# A Nanobody Against a HEPN Domain-Containing Protein

Our target today is a HEPN domain-containing protein from the Patescibacteria group, and the binder is a nanobody.

Target sequence: MPYKDKSADWLFFAESDLKTAKAAFKEKIYHIVCFHCHQTMEKSFKAVLARHQRQIPKIHFLAVLFASIVPLEKPKLPEEEVLFMDRFYFPTRYPDTLPGSLPEGLPDKADAAKALEIAEKTLALIKNLLAKKKL

Starting nanobody: EVQLVESGGGLVQPGGSLRLSCTTSTSSFRIIFMGWYRQAPGKQRELVASIIAGRLKNYADSMKGRFTISRDNARNTVFLEMNNLTTEDTAVYYCNAYVVTPGGRIPEYWGQGTQVTVSS

Co-folded model of the target and the binder:
Amino acid sequence: MPYKDKSADWLFFAESDLKTAKAAFKEKIYHIVCFHCHQTMEKSFKAVLARHQRQIPKIHFLAVLFASIVPLEKPKLPEEEVLFMDRFYFPTRYPDTLPGSLPEGLPDKADAAKALEIAEKTLALIKNLLAKKKL
Amino acid sequence: EVQLVESGGGLVQPGGSLRLSCTTSTSSFRIIFMGWYRQAPGKQRELVASIIAGRLKNYADSMKGRFTISRDNARNTVFLEMNNLTTEDTAVYYCNAYVVTPGGRIPEYWGQGTQVTVSS
Repeated sequence: MPYKDKSADWLFFAESDLKTAKAAFKEKIYHIVCFHCHQTMEKSFKAVLARHQRQIPKIHFLAVLFASIVPLEKPKLPEEEVLFMDRFYFPTRYPDTLPGSLPEGLPDKADAAKALEIAEKTLALIKNLLAKKKL
Repeated sequence: EVQLVESGGGLVQPGGSLRLSCTTSTSSFRIIFMGWYRQAPGKQRELVASIIAGRLKNYADSMKGRFTISRDNARNTVFLEMNNLTTEDTAVYYCNAYVVTPGGRIPEYWGQGTQVTVSS
């Protein structure tokens, strides 16, 4: 069976998450903004793994995914921004919290704005890296 | 190769406490994620608590305030302090880690599990 590069599919879904986050920001639903910004980054990192034919982990923690892609593409993204975004996705908080929540409560407008900035920068960076070279 | 060894399980009465530990076999590799999962008979394995990048601690909401995760970097050991235990906490508890290896891969490792039984 010939190889199929699924990186474009991952980038398409990442773009959809970013558009959703921007719409939620206009509606002032900041925890939804943060959740979809996290999903934007997760899918962006998975696009890199798919391009390089690496097994995609079933884990949602961005720090793990980021560590997996650094040796492949060396994205210029500070680890602190990855850890900031990891705060917004915890399956262990599902029963009494909303997606994109923080341990101390719901994110505010400043959190959501920062999340959007990081997510948009990350998606653009990854799209650029993957567009420059065919594998 | 990395091995994870859990200890500290056992039989305890409701309201009691246990401290689980998980020691890794190497100090030379970066451990990007360490977590405790549990699996009760007939149920899916679920995340209990985790430490991400050695800094970000997370807890399942049902364990919040009762369980504490901590790490002793000098001994490459992660602990789970479990307080106010109930029969619903009865499960096998597994240590899990994602480890950065020299080849740049991030393999996942699991311990063999340690039984926690809460029973009067």

Nobody has made or tested any of these binders: the structures, and every effect on binding I describe, are computed predictions.

## The CDR2 edge

Trial 1 is Y59→E, in CDR2, counting residues straight along the chain. Variant Y59→E, scored against the target, shows a predicted gain in affinity, a plain one. In the starting model, the binder's Y59 has no steady contact with the target. The new E59 does little more, just grazing the target's F90 and T92. Contacts that thin don't really explain the gain, so let's leave the cause open. E59 joins the working design.

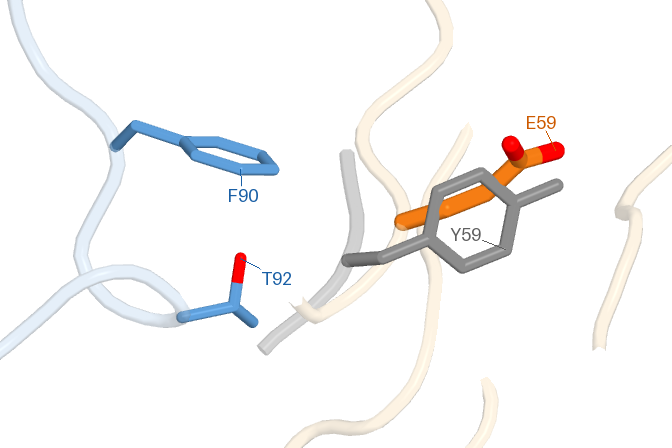
Close-up of Y59→E with the target's F90 and T92; the old side chain is gray, the new one orange and the target's residues blue. Here and below, any dashes link polar atoms that lie close in one sampled model; only those that persist from model to model count as bonds in the text.

Trial 2 stays in CDR2 with R55→N. Binding affinity following R55→N turns out lower, by prediction, and plainly so. In the working design, the binder's R55 forms a salt bridge with the target's E79. For N55 the model offers no pose we can trust, so we can't say what replaces that bridge. A likely reason is charge: asparagine is polar but neutral, and cannot pair with an acid as arginine does. The working design keeps R55.

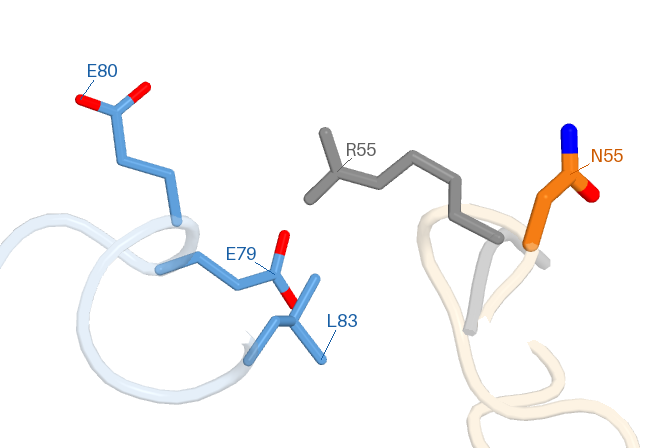
Close-up of R55→N with the target's E79, E80 and L83.

Trial 3 returns to position 59 with E59→W. Introduced into this binder, E59→W is predicted to be a setback for binding, and a large one. The glutamate it replaces only grazes F90 and T92 on the target, so there is little contact to lose. The tryptophan variant has no reliable pose either. Perhaps the sheer size of tryptophan, the largest side chain there is, disturbs this edge, but the model can't show us how. E59 stays.

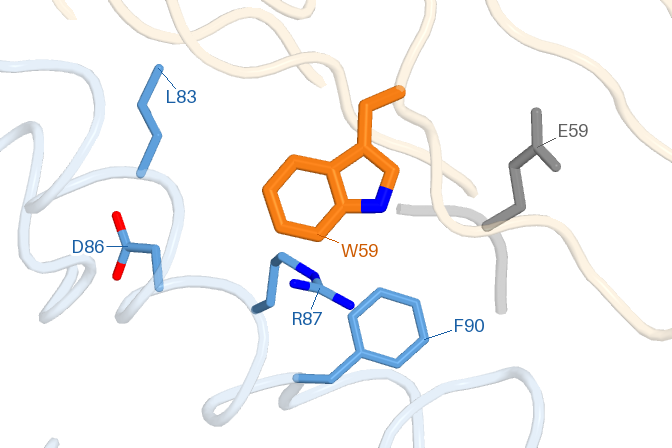
Close-up of E59→W, the variant laid onto the earlier design's pose, with the target's L83, D86, R87 and F90.

## The tail of CDR3

Trial 4 moves to CDR3, with R105→I. The modeled complex suggests that R105→I, versus the working design, does not noticeably change binding to the target. R105 makes no steady contact here, and in the starting model it sits near the target's R54, positive beside positive. I105 touches R54 only lightly. It may be that losing the like charge helps a little, while isoleucine gains no greasy partner in return. The working design keeps R105.

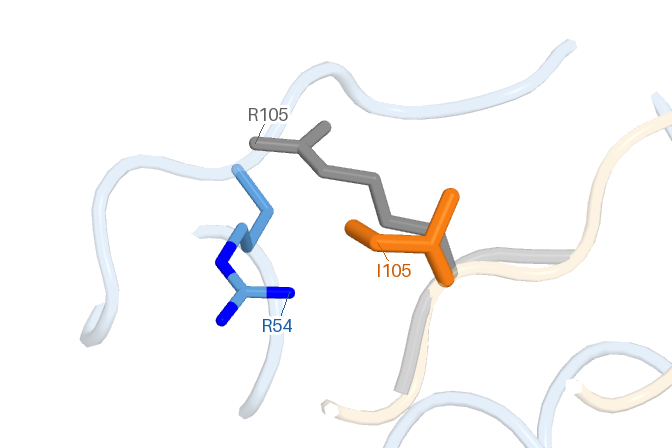
Close-up of R105→I with the target's R54.

Trial 5 is two residues along: P107→Y. Variant P107→Y, scored against the target, shows a large predicted gain in affinity. Yet neither P107 nor Y107 has a steady contact with the target. What changes is the pose. Elsewhere on the binder, I32 now packs against the target's A67, L56 against L83 and Y98 against F61. In exchange, L47 and A60 let go of T92, and I52 lets go of F61. So the benefit looks indirect, perhaps through the way the binder settles on the target, though the contacts can't prove it. Y107 is carried forward.

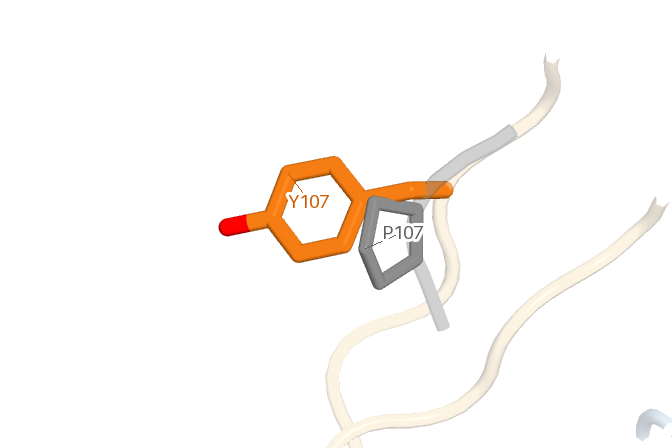
Close-up of P107→Y, with no target residue close enough to be drawn.

Trial 6 takes the neighbor, I106→H. Binding affinity following I106→H turns out much lower, according to the prediction. In the working design I106 nestles against I59, V64 and S68 of the target, a mostly greasy setting. With histidine there, no dependable pose emerges. The plain inference is polarity: histidine is a poor substitute for a greasy side chain in such company. I106 stays.

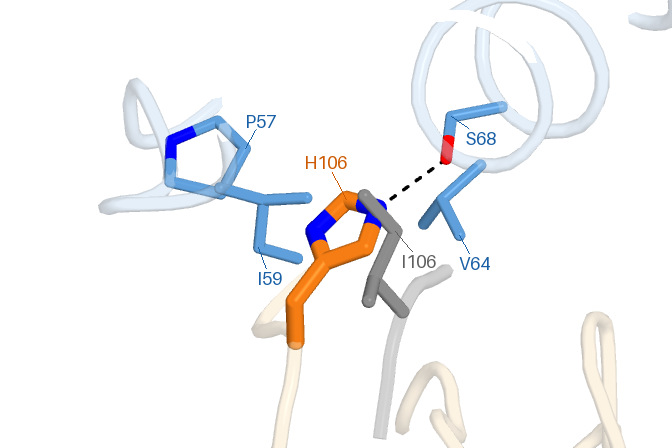
Close-up of I106→H with the target's P57, I59, V64 and S68.

## CDR2 and CDR3 side by side

Trial 7 goes back to CDR2, with L56→D. Introduced into this binder, L56→D is predicted to be a setback for binding, again a large one. L56 lies against the target's L83, D86 and R87. The aspartate variant gives no trustworthy pose, so its new contacts are unknown. Still, the swap gives up a greasy side chain beside L83 and brings a negative charge to a neighborhood that already holds D86, which probably hurts. L56 stays.

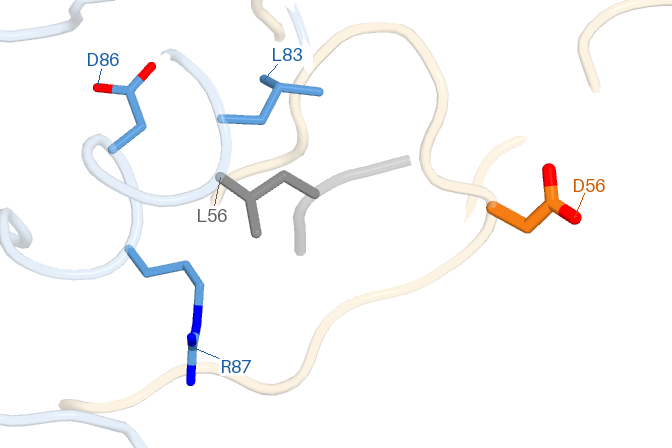
Close-up of L56→D, the variant laid onto the earlier design's pose, with the target's L83, D86 and R87.

Trial 8 is G104→P, in CDR3. The modeled complex suggests that G104→P, versus the working design, greatly loosens binding to the target. G104 has only light contact with the target's R54, A67, S68 and P71, and the proline variant has no confident placement. Glycine is the most flexible residue and proline the most rigid, so the loop may no longer take the shape it needs. G104 stays.

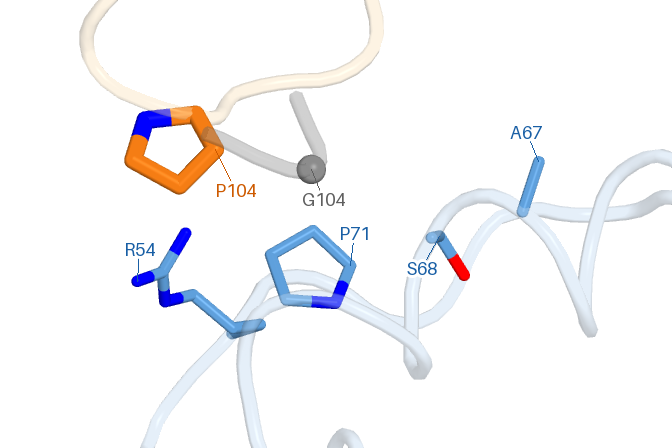
Close-up of G104→P with the target's R54, A67, S68 and P71.

Trial 9 trims a side chain in CDR2: A53→G. Variant A53→G, scored against the target, shows no real change in predicted affinity. A53 packs against the target's L83, and G53 merely brushes it. Meanwhile, the binder's I52 picks up F61 and A60 picks up T92. Those gains may offset the small loss at L83. With nothing to choose between them, the working design keeps A53.

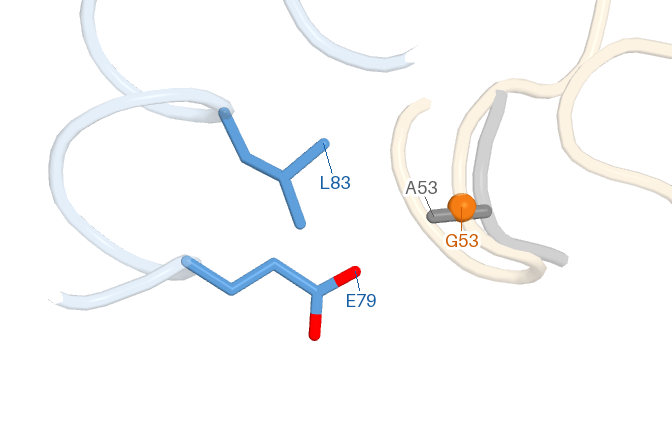
Close-up of A53→G with the target's E79 and L83.

## The middle of CDR3 and its CDR2 neighbors

Trial 10 is V100→S, in CDR3. Binding affinity following V100→S turns out much lower in the prediction. V100 packs against the target's A67 and S68, while S100 only skims A67. The pose shifts too: I52 gains F61, and Y98 loses it. Serine is smaller and more polar than valine, so it probably fills this greasy contact poorly. V100 stays.

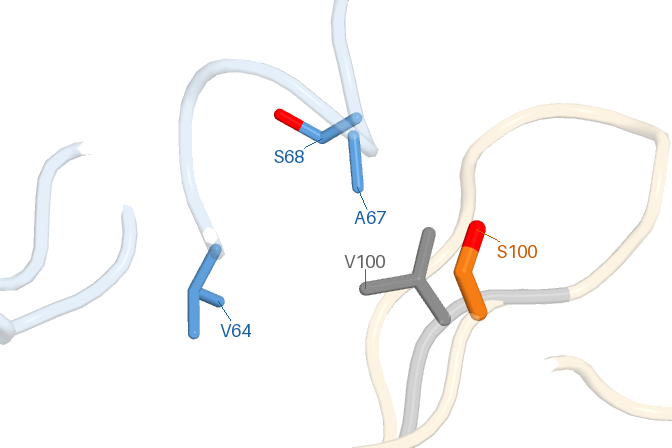
Close-up of V100→S with the target's V64, A67 and S68.

Trial 11 tries position 55 again, now with R55→F. Introduced into this binder, R55→F is predicted to be a setback for binding, a plain one. In the current model R55 bridges to both E79 and E80 on the target. F55 gives that up and packs on L83 instead. So we trade a charged contact for a greasy one, and the trade seems not to pay. Like asparagine before it, phenylalanine has no positive charge to offer. R55 stays.

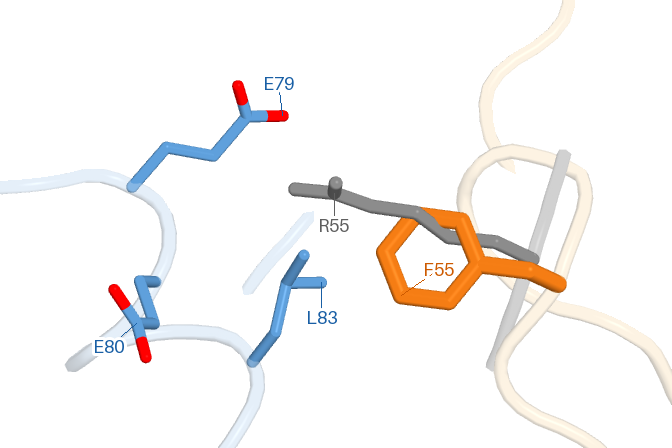
Close-up of R55→F with the target's E79, E80 and L83.

Trial 12 revisits position 100, with V100→L. The modeled complex suggests that V100→L, versus the working design, loosens binding to the target by a wide margin. Leucine is just as greasy as valine, yet L100 only grazes A67, where V100 packs on A67 and S68. Greasiness alone, then, is not enough. The slightly larger side chain may simply fit less well. V100 stays.

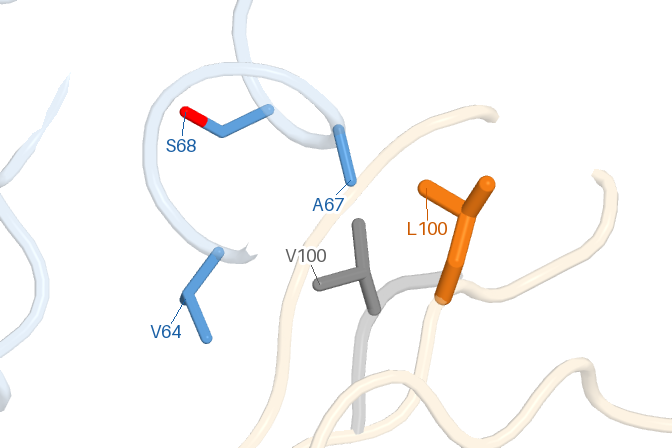
Close-up of V100→L with the target's V64, A67 and S68.

Trial 13 is A53→S, in CDR2. Variant A53→S, scored against the target, is predicted to bring no real change in affinity. S53 still packs against the target's L83, as alanine does, and adds a hydrogen bond to E79. You might expect that to help. But a polar group gives up water to make such a bond, and that cost may cancel the benefit. The working design keeps A53.

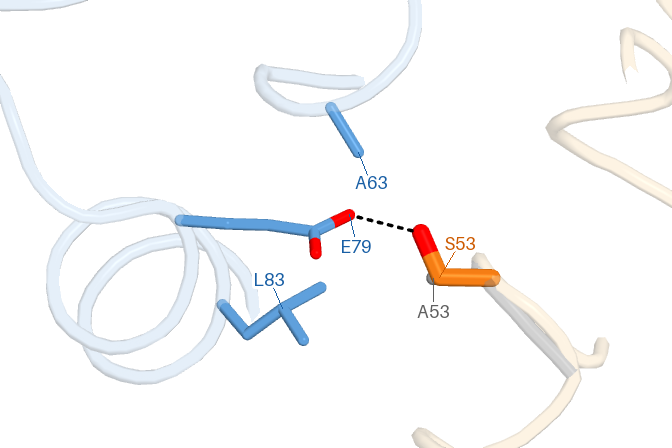
Close-up of A53→S with the target's A63, E79 and L83.

Trial 14 puts an aromatic ring at position 100: V100→F. Binding affinity following V100→F turns out far lower, as predicted. Valine's contacts are with A67 and S68, both small residues of the target. For F100 no convincing pose appears, so we can't see where the ring goes. Size is again the likely trouble, as phenylalanine is bulkier even than leucine. V100 stays.

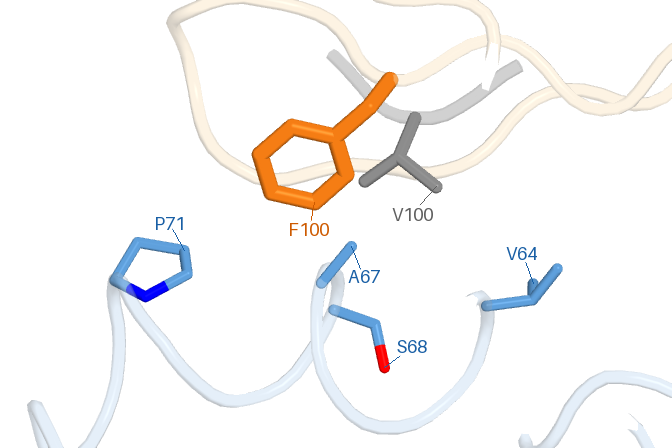
Close-up of V100→F with the target's V64, A67, S68 and P71.

## Back across the loops

Trial 15 empties position 106 in CDR3, with I106→G. Introduced into this binder, I106→G is predicted to be a severe setback for binding. I106 packs on the target's I59, V64 and S68, and G106 holds on to none of them. The pose shifts as well. I52 gains F61 and Y98 gains P57, but L47 loses P91, Y98 loses F61 and V100 loses S68. Glycine has no side chain to fill the space, which probably accounts for much of the damage. I106 stays.

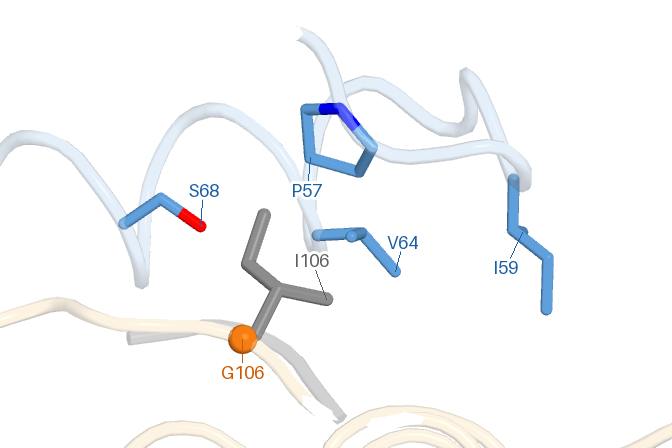
Close-up of I106→G with the target's P57, I59, V64 and S68.

Trial 16 turns to CDR1, with I32→V. The modeled complex suggests that I32→V, versus the working design, tightens binding to the target, by a plain margin. I32 packs on the target's A63, V64 and A67. V32 keeps the first two and drops A67. So we have one contact fewer and a better prediction, which the contacts don't explain. Perhaps the slimmer side chain simply sits more comfortably. V32 joins the working design.

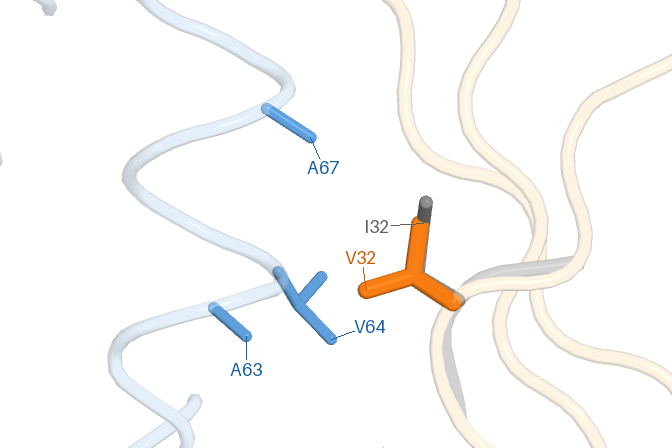
Close-up of I32→V with the target's A63, V64 and A67.

Trial 17 is E59→Y, which puts the original CDR2 residue back. Variant E59→Y, scored against the target, shows no real change in predicted affinity. Both side chains just graze F90, so similar results are no surprise. Notice, though, that the advantage glutamate showed in trial 1 is not visible in this later design. The working design keeps E59.

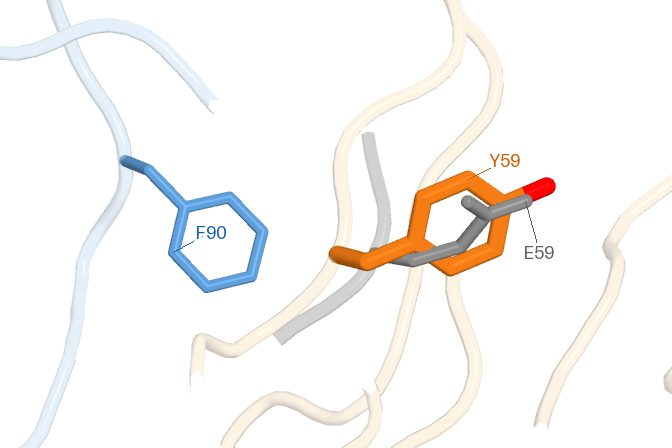
Close-up of E59→Y with the target's F90.

The best design overall, then, is the one from trial 16, carrying Y59→E, P107→Y and I32→V. It is predicted to bind far better than the start.

Final design: EVQLVESGGGLVQPGGSLRLSCTTSTSSFRIVFMGWYRQAPGKQRELVASIIAGRLKNEADSMKGRFTISRDNARNTVFLEMNNLTTEDTAVYYCNAYVVTPGGRIYEYWGQGTQVTVSS

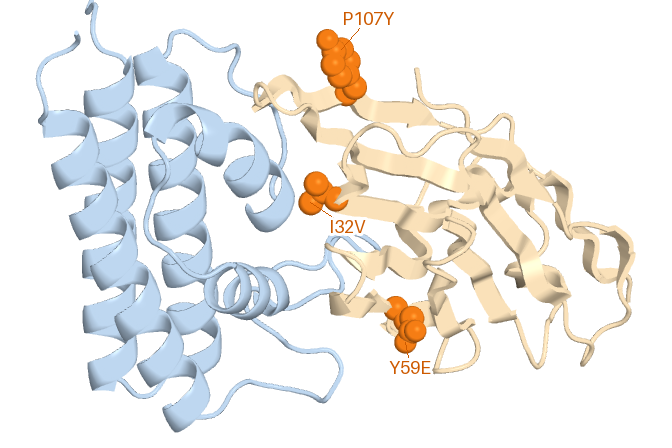
The whole final complex, target pale blue and binder pale orange, with the side chains that differ from the start as orange spheres.

## What this target wants from a binder

The predictions favor a greasy, closely fitted CDR3. Position 100 wants valine against A67 and S68: serine, leucine and phenylalanine all fare far worse. Position 106 wants isoleucine against I59, V64 and S68, not histidine or glycine. Position 104 is best left as glycine, and proline is to be avoided.

In CDR2, position 55 wants a positive charge facing E79 and E80, since neither a neutral polar residue nor an aromatic one makes up for arginine. Position 56 favors leucine near L83, D86 and R87, and aspartate is a poor choice. Position 53 accepts glycine, alanine or serine alike. Position 59 is relaxed about glutamate or tyrosine but not tryptophan.

In CDR1, valine at 32 is favored over isoleucine against A63 and V64. Tyrosine at 107 brings the largest predicted gain without touching the target, a reminder to look beyond direct contacts. R30, F33 and Y98 also meet the target in the final model, but no trial changes them, so their importance remains an open question.